# Tuning a minibinder against the flagellar protein FlgN

A lone tyrosine stands among the leucines, alanines and isoleucines of a largely hydrophobic helix in FlgN, a flagellar protein from an unclassified Mariprofundus. That helix and a neighbouring stretch of the chain form the site for an 81-residue minibinder. All structures and binding effects described here are computed predictions rather than measurements.

Target sequence, possibly a single domain of the protein: MVVNQISSTVLQELRIMLEHMNVCALALEEISKQEQKAIHILDSERIMLLADRRVDAHQKLGQLEAECHALLKQQNIPSDMTLEMVIDMYGGAEAKDLQAIRRKLYNRVLSVDKDSQENRLRLLAAYSVTSTILQSLGLTQPKNTYNRSGVK

Starting binder: MSRRELLEKVRRLLKIIEDLGFGFAPYAFKIVDEMEENIDDDEKFEEIMEELIEGLEGFKEWLEERIEVLSEEGLRKRRQS

The two are predicted to dock like this:
Amino acid sequence: MVVNQISSTVLQELRIMLEHMNVCALALEEISKQEQKAIHILDSERIMLLADRRVDAHQKLGQLEAECHALLKQQNIPSDMTLEMVIDMYGGAEAKDLQAIRRKLYNRVLSVDKDSQENRLRLLAAYSVTSTILQSLGLTQPKNTYNRSGVK
Amino acid sequence: MSRRELLEKVRRLLKIIEDLGFGFAPYAFKIVDEMEENIDDDEKFEEIMEELIEGLEGFKEWLEERIEVLSEEGLRKRRQS
């Protein structure tokens, strides 16, 4: 019977969490772009630095996601509702702005996943092709029992 | 496979590595050019080919390390507490 509503204070907390999640997702997006450049020039030190930064950003994003879920649980919102559904049902006057922040976050996460997959696939493709070259070079040589030339 | 056929195949495969954006490709093309210049000198051809093999093995090792670091499984293990 009672209409379930979320207070303006709780909606503001949700907004702040989503904005912080967007900052983390933006950092991951920048990391992926820098990885593409580092892979291109084979900058191993840069790739390792970026991998460490990626782990840190993912940990922060996971912490914020957990805090978001805890906040919604405190409001007795079913855990099987998506954030989109929660904002539609409980966002009130702030629903439009919250959905815009959510969509931006969602699109950034998709972009990060796509960029990471593409970088990984490029490495795997290069590995496969390099292995094929090595195999071709090995197939053209007989067992080398006489390559030992002691001569100048 | 003839040496000319081998070099043609290697160039095609190196082109793929170049198109994927790896700076290793120009270095390797130079070695292939040297192999072609010495295609009729068995000793030099094989010496230069050994240089290419060493370079390719180094590049392969580099790729293996990067694939492992960036693997979804490797990142997931680092995030577990």

The binder lays its helices 1 and 3 along the target helix carrying Tyr127, while the loop after helix 1 reaches target Ile39 and His40. Each trial makes a mutation in the current lead, meaning the best design so far, and is compared with that lead. Mutations always refer to the binder.

## The rim of the interface and the binder's loops

Trial 1 makes p.Glu50Thr in helix 3, where the glutamate only grazes target Asn147. The variant is predicted to associate with FlgN about as readily as the current lead. Thr50 finds no lasting partner, suggesting that this position is too peripheral for its charge to matter much.

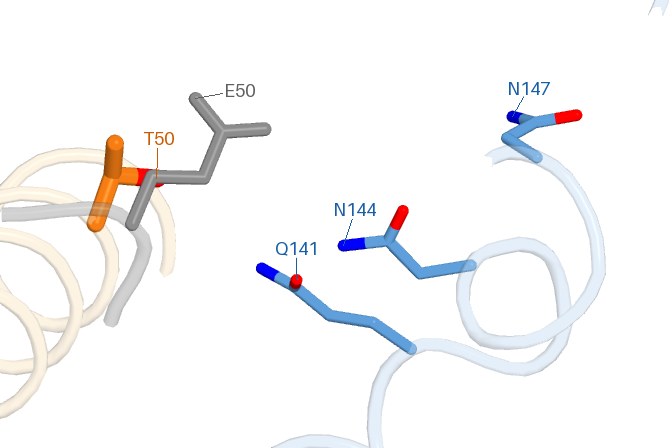
Close-up of p.Glu50Thr with target Gln141, Asn144 and Asn147, showing the old side chain in gray, the new one in orange and target residues in blue. The close-ups each come from a single predicted structure, whose polar contacts are dashed; the text goes by what most predictions agree on, which may be fewer bonds.

Trial 2 moves next door with p.Met49Glu, replacing a methionine that rests against target Leu137 and Gln141. Bearing this substitution, the binder is expected to bind with much the same strength. Glu49 still touches Leu137 and trades the Gln141 contact for a hydrogen bond to target Thr140. The edge of the site appears to accept either a greasy or a polar side chain.

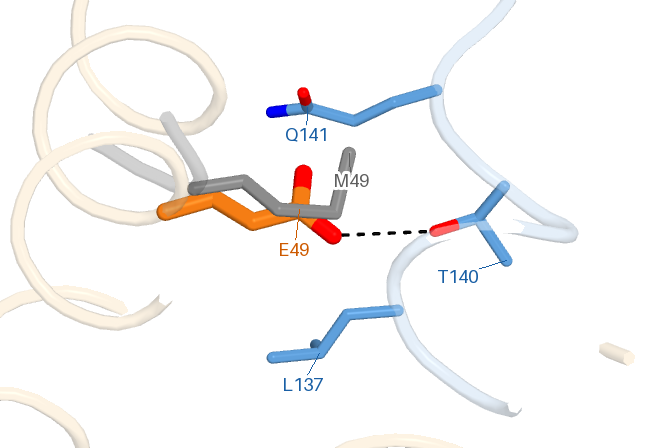
The p.Met49Glu site with target Leu137, Thr140 and Gln141.

Trial 3 examines p.Gly23Asn in the loop after helix 1, where the glycine forms a backbone-to-backbone hydrogen bond with target His40. Modelled binding is essentially unaffected. Asn23 keeps that bond, which needs no particular side chain, and adds no contact of its own in this model.

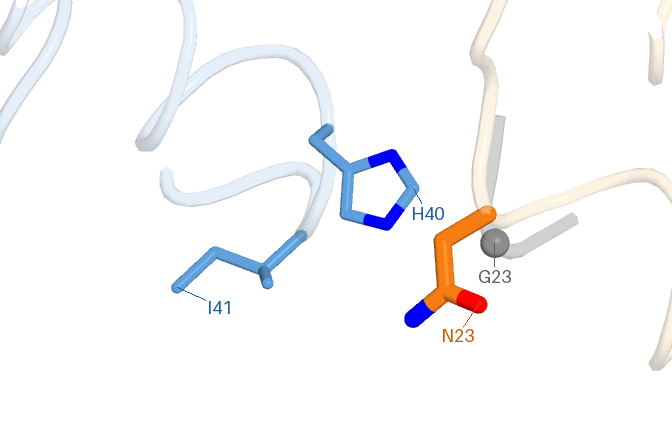
The p.Gly23Asn site with target His40 and Ile41.

Trial 4 applies p.Asp40Asn to a binder loop residue with no steady hold on the target. This leaves predicted affinity about where it was. Asn40 is likewise out of contact. Elsewhere, binder Gly23 gains a backbone hydrogen bond with target Ile39, while binder Gly21 loses its bond to target His40 and binder Trp62 parts from target Leu42. These shifts may simply offset one another.

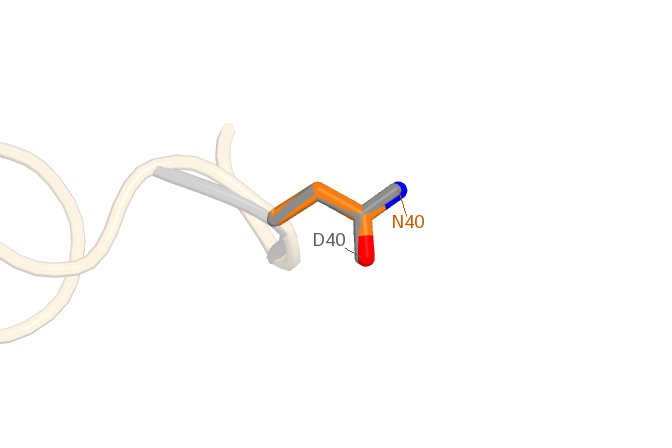
The p.Asp40Asn site, with the old binder laid onto the new pose and no target residue near enough to draw.

## Around target Tyr127 and Ser136

Trial 5 introduces p.Ile67Tyr in helix 3, where the isoleucine nestles against target Leu123, Leu124 and Tyr127. The mutation is predicted to be neutral for binding. The new ring keeps both leucines and reaches target Arg120, but gives up Tyr127, and binder Glu64 loses its hydrogen bond to that tyrosine. The extra bulk seems to redistribute the packing without improving it.

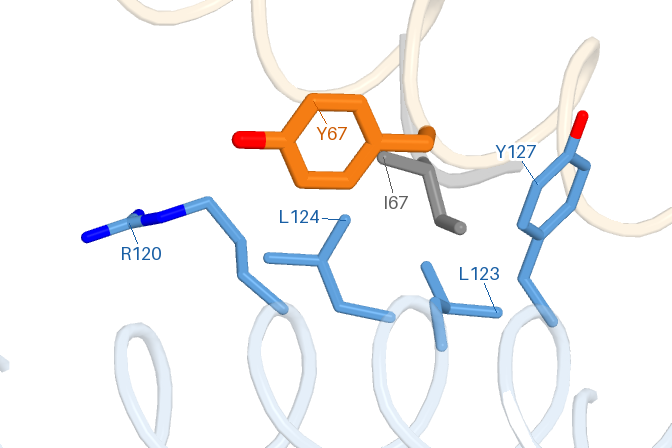
The p.Ile67Tyr site with target Arg120, Leu123, Leu124 and Tyr127.

Trial 6 makes p.Glu64Tyr, replacing the glutamate that both leans on and hydrogen-bonds to target Tyr127. The computed verdict on binding is no real change. Tyr64 lies against Tyr127 without the hydrogen bond, and binder Lys60 picks up one to target Ser131. An exposed hydrogen bond competes with water, which may explain why the original is so easily spared.

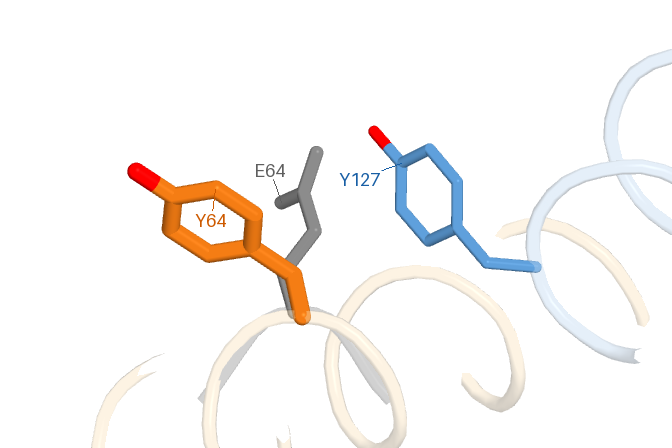
The p.Glu64Tyr site with target Tyr127.

Trial 7 tests p.Lys60Leu, a turn earlier in helix 3, where the lysine also lies against target Tyr127. The variant is predicted to engage the target about as readily as the current lead. Leu60 touches Tyr127 and also target Thr130. The lysine's hydrocarbon stem probably already supplies the packing that is useful here.

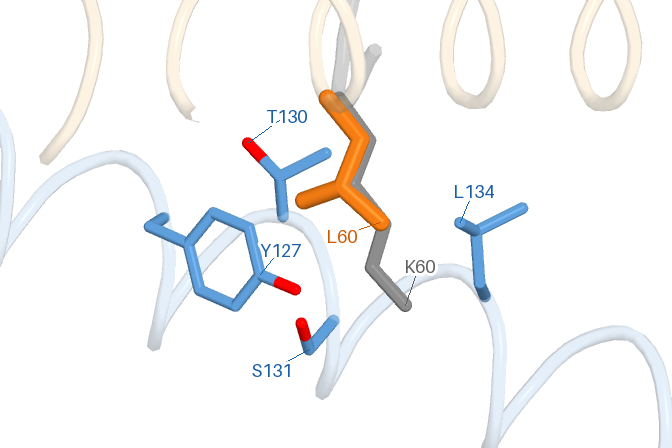
The p.Lys60Leu site with target Tyr127, Thr130, Ser131 and Leu134.

Trial 8 crosses to helix 1 with p.Lys9Ala, shortening a lysine that touches target Ser136 and hydrogen-bonds to it. With this substitution, the binder's expected binding strength is about the same. Ala9 has no steady contact with the target, so the lysine's hold on Ser136 appears dispensable.

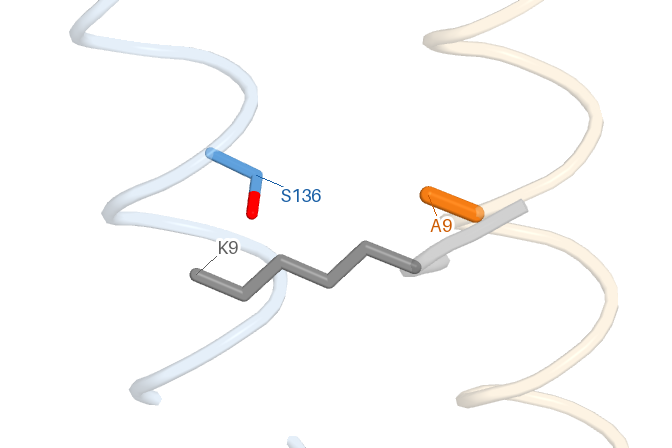
The p.Lys9Ala site with target Ser136.

Trial 9 examines p.Lys60Ile, again replacing the lysine that rests on target Tyr127. Predicted binding is largely unaffected. Ile60 meets target Tyr127, Thr130 and Ser131, and binder Ile17 now reaches Thr130 as well. As with leucine, a wider footprint brings no clear benefit, perhaps because the added partners are small polar residues with little hydrophobic surface to bury.

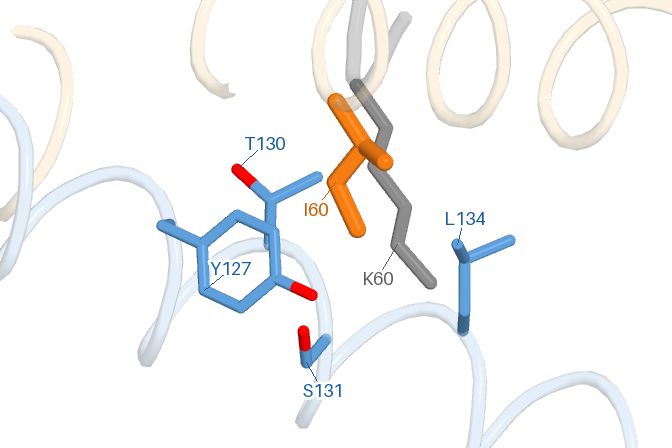
The p.Lys60Ile site with target Tyr127, Thr130, Ser131 and Leu134.

## Toward the ends of the binder

Trial 10 places p.Leu75Phe in helix 4, where the leucine just brushes target Val55. The mutation keeps computed affinity roughly level. The pose shifts, however, and Phe75 settles among target Leu28, His58, Leu61, Val109 and Val112. Binder Gln80 meets target Tyr106, and binder Arg66 forms a salt bridge with target Glu35 while approaching the like-charged target Arg54. That repulsion could offset some of the new packing, but the contacts alone do not explain the flat result.

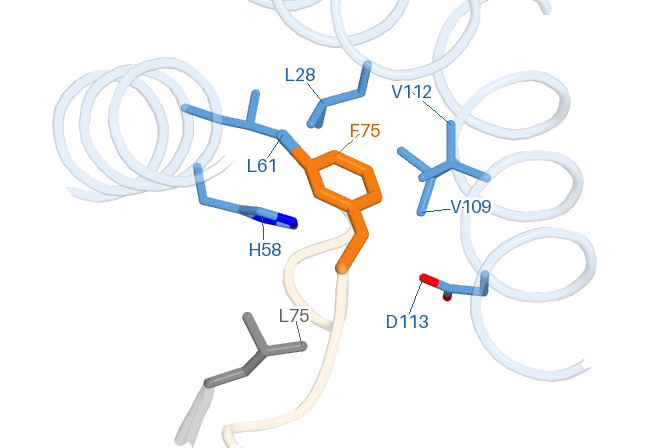
The p.Leu75Phe site with target Leu28, His58, Leu61, Val109, Val112 and Asp113, with the old binder laid onto the new pose.

Trial 11 stays in helix 4 with p.Arg79Met, replacing an arginine that skims target Val55 and Gln59. Applied to this binder, it is predicted to be neutral. Met79 makes only a glancing contact with target Glu65, and binder Arg66 again pairs with target Glu35. Neither residue at position 79 seems engaged enough to matter.

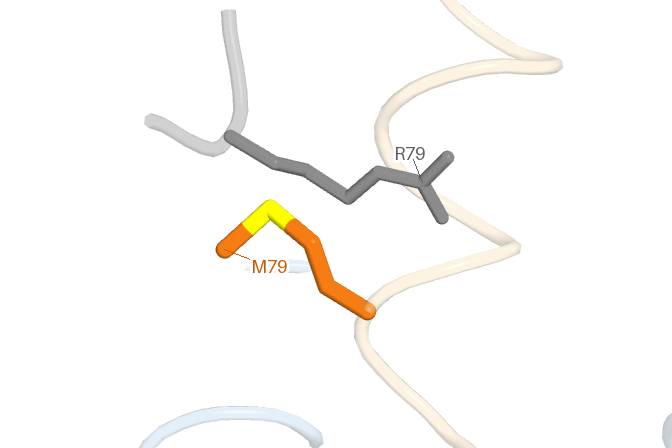
The p.Arg79Met site, with the old binder laid onto the new pose and no target residue within drawing range.

Trial 12 makes p.Leu6Ala near the start of helix 1, where the leucine covers target Ser136, Leu137 and Thr140. The predicted effect on binding is no appreciable change. Ala6 falls out of contact, but binder Val10 now touches Leu137. A neighbour may be making up for the lost hydrophobic cover.

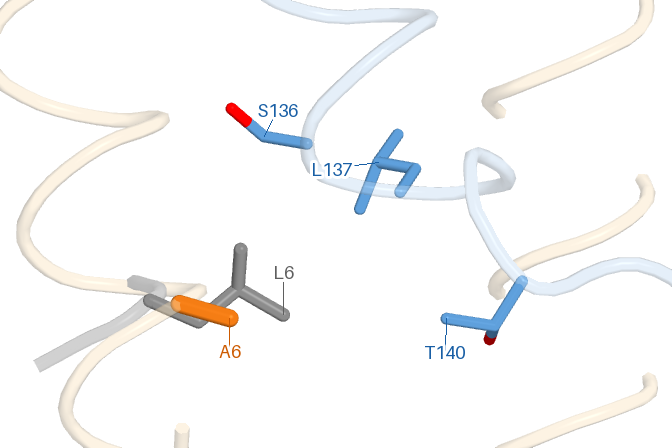
The p.Leu6Ala site with target Ser136, Leu137 and Thr140.

Trial 13 tests p.Ser71Asp in the loop after helix 3, where the serine lightly touches target Arg120. The variant is expected to associate about as readily as the current lead. Asp71 forms a salt bridge with Arg120, while binder Ile67 loses touch with target Tyr127. The charge pairing may only just repay the lost packing and the cost of shedding water. The starting design remains the current lead.

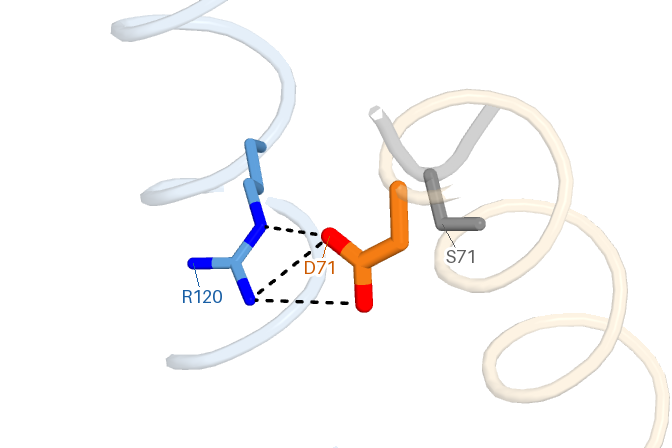
The p.Ser71Asp site with target Arg120.

## Along helices 3 and 1

Trial 14 introduces p.Arg66Met in helix 3, where the arginine lies against target Ile47 and Leu123. Bearing this substitution, the binder is predicted to bind the target more strongly, and the variant becomes the current lead. Met66 keeps both partners and adds target Ser44. Further along, binder Leu70 now rests on Ile47 and makes a backbone hydrogen bond to target Arg120, and binder Leu75 meets target Ala51.

The likely reason is a better chemical match. Methionine is long and flexible like arginine, but it brings no charge into the space between hydrophobic side chains. That may let the end of helix 3 settle more closely onto the target.

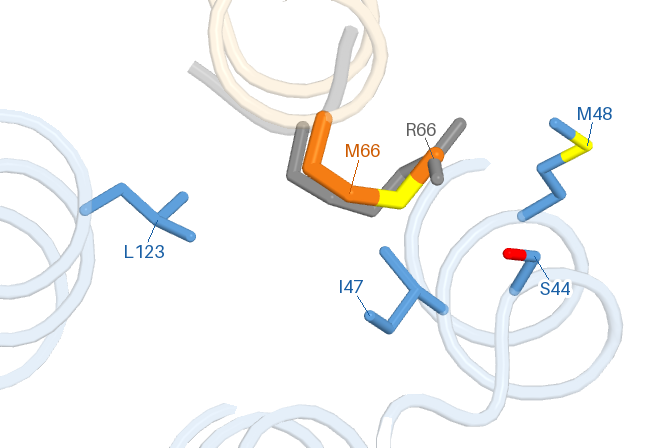
The p.Arg66Met site with target Ser44, Ile47, Met48 and Leu123.

Trial 15 examines p.Lys9Leu on the new lead, replacing the lysine that touches and hydrogen-bonds to target Ser136. Computed binding is essentially unaffected. Leu9 only grazes the serine, and binder Leu75 loses contact with target Val55. Together with the alanine result, this suggests that position 9 contributes little.

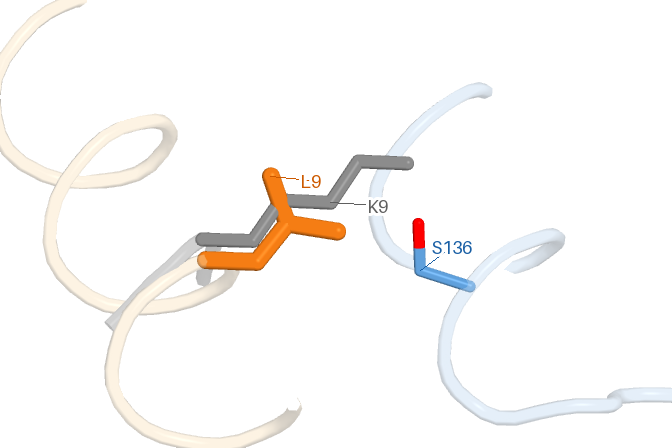
The p.Lys9Leu site with target Ser136.

Trial 16 makes p.Ile16Val in helix 1, trimming a side chain that sits on target Val129. Predicted affinity holds steady. Val16 still reaches Val129, so the smaller branched residue appears sufficient for this hydrophobic contact.

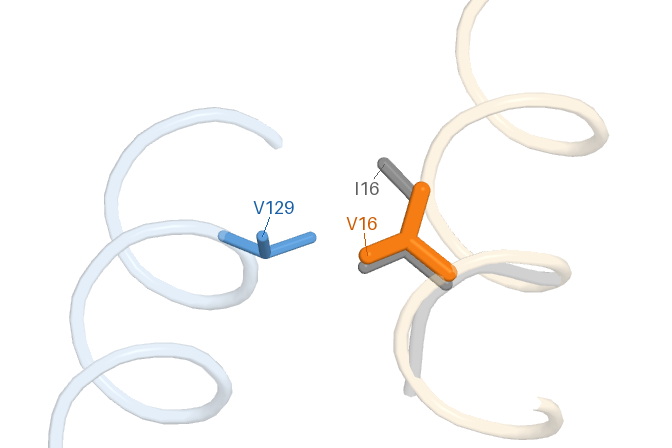
The p.Ile16Val site with target Val129.

Trial 17 puts p.Glu64Pro into helix 3, replacing the glutamate that touches and hydrogen-bonds to target Tyr127. The mutation is predicted to be neutral for binding. Pro64 still touches the tyrosine, although binder Ile67 no longer does, and binder Leu70 loses its backbone bond to target Arg120. Once again the glutamate's hydrogen bond looks optional. Proline usually strains a helix, and the contacts do not explain why it is tolerated here.

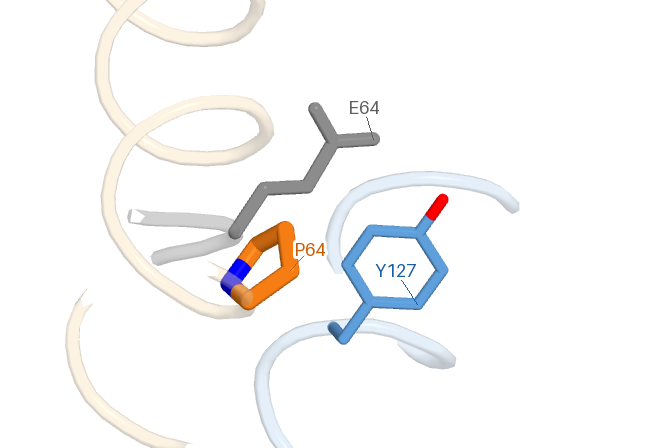
The p.Glu64Pro site with target Tyr127.

## Helix 2 and the loop leading into it

Trial 18 makes p.Gly23Asn, this time in the lead carrying Met66. The glycine holds target His40 through a backbone-to-backbone hydrogen bond. The predicted call for binding is a gain, and this variant becomes the current lead. Asn23 keeps the bond and now also packs against His40. Binder Trp62 gains contact with target Leu123, while binder Arg79 lets go of target Gln59.

In trial 3, the same mutation added neither packing nor predicted affinity. Met66 may seat the binder so that the asparagine can lean on the histidine, although that link is only an inference. A neutral mutation can be worth revisiting once the design around it has changed.

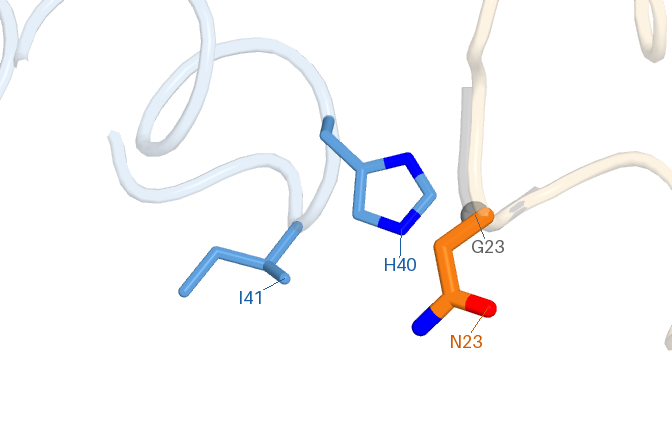
The p.Gly23Asn site in the Met66 binder, with target His40 and Ile41.

Trial 19 tests p.Lys30Gly in helix 2, where the lysine has no steady contact with the target. The variant is predicted to associate about as readily as the current lead, so it is not adopted. Gly30 is also out of contact, which probably accounts for the result. Glycine tends to destabilise helices, but no cost is apparent in this comparison.

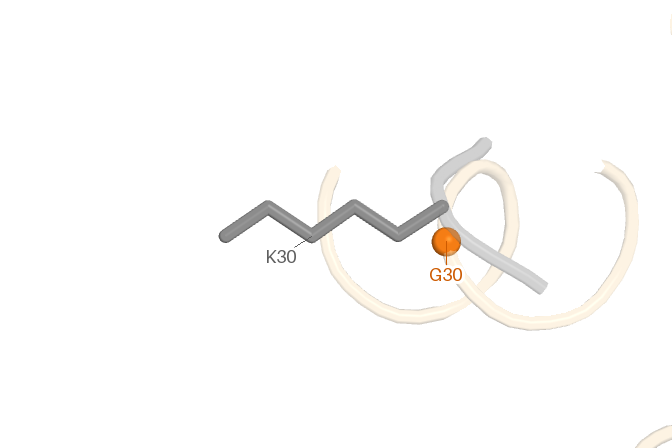
The p.Lys30Gly site, with no target residue close enough to draw.

## The complex as a whole

The best design overall carries p.Gly23Asn+p.Arg66Met. It is predicted to bind far better than the starting design, and its interface is modelled with confidence.

Final binder: MSRRELLEKVRRLLKIIEDLGFNFAPYAFKIVDEMEENIDDDEKFEEIMEELIEGLEGFKEWLEEMIEVLSEEGLRKRRQS

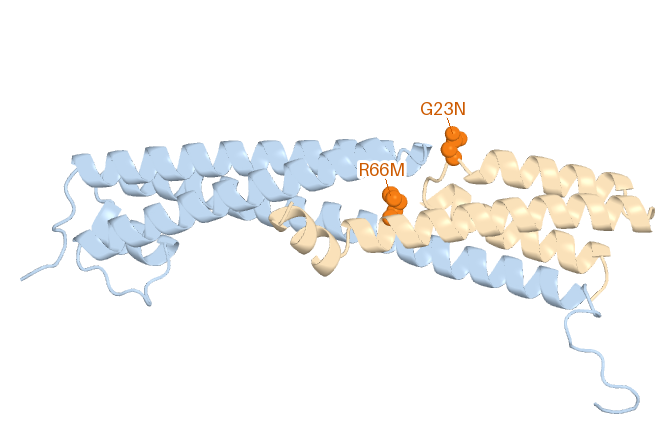
The whole final complex, with the target in pale blue, the binder in pale orange and the side chains that differ from the start as orange spheres.

## What FlgN asks of a binder

The predictions favor a continuous hydrophobic face along the target helix from Leu123 to Leu137. Binder Val10, Leu13, Leu14, Ile16 and Ile17 cover target Val129 and Ile133. Binder Leu52, Ile53, Leu56, Phe59, Leu63 and Ile67 follow the same helix past target Leu137, Leu134, Thr130, Tyr127 and Leu123. Binder Phe22 and Trp62 provide large rings that bridge to target Ile39, Leu42 and Ile47. Most of these positions are never mutated here, so their importance is inferred from the modelled contacts.

The clearest preference is for an uncharged, flexible, hydrophobic side chain at binder position 66, with methionine lying against target Ile47 and Leu123. With that in place, the predictions favor asparagine at position 23, keeping the backbone bond to target His40 and packing against it. Beyond Met66, binder Leu70, Leu75 and Arg78 extend the final interface over target Ile47, Met48, Ala51 and Val55, and Arg78 pairs with target Asp52.

Binder positions 6, 9, 49, 50, 60 and 64 tolerate the replacements tried, each taken singly. No mutation here is predicted to weaken binding clearly, so the cautions are modest. The predictions favor keeping arginine's charge out of the hydrophobic patch at position 66, and they give little reason to pursue extra bulk at positions 67 and 75 or new hydrogen bonds and salt bridges at the rim.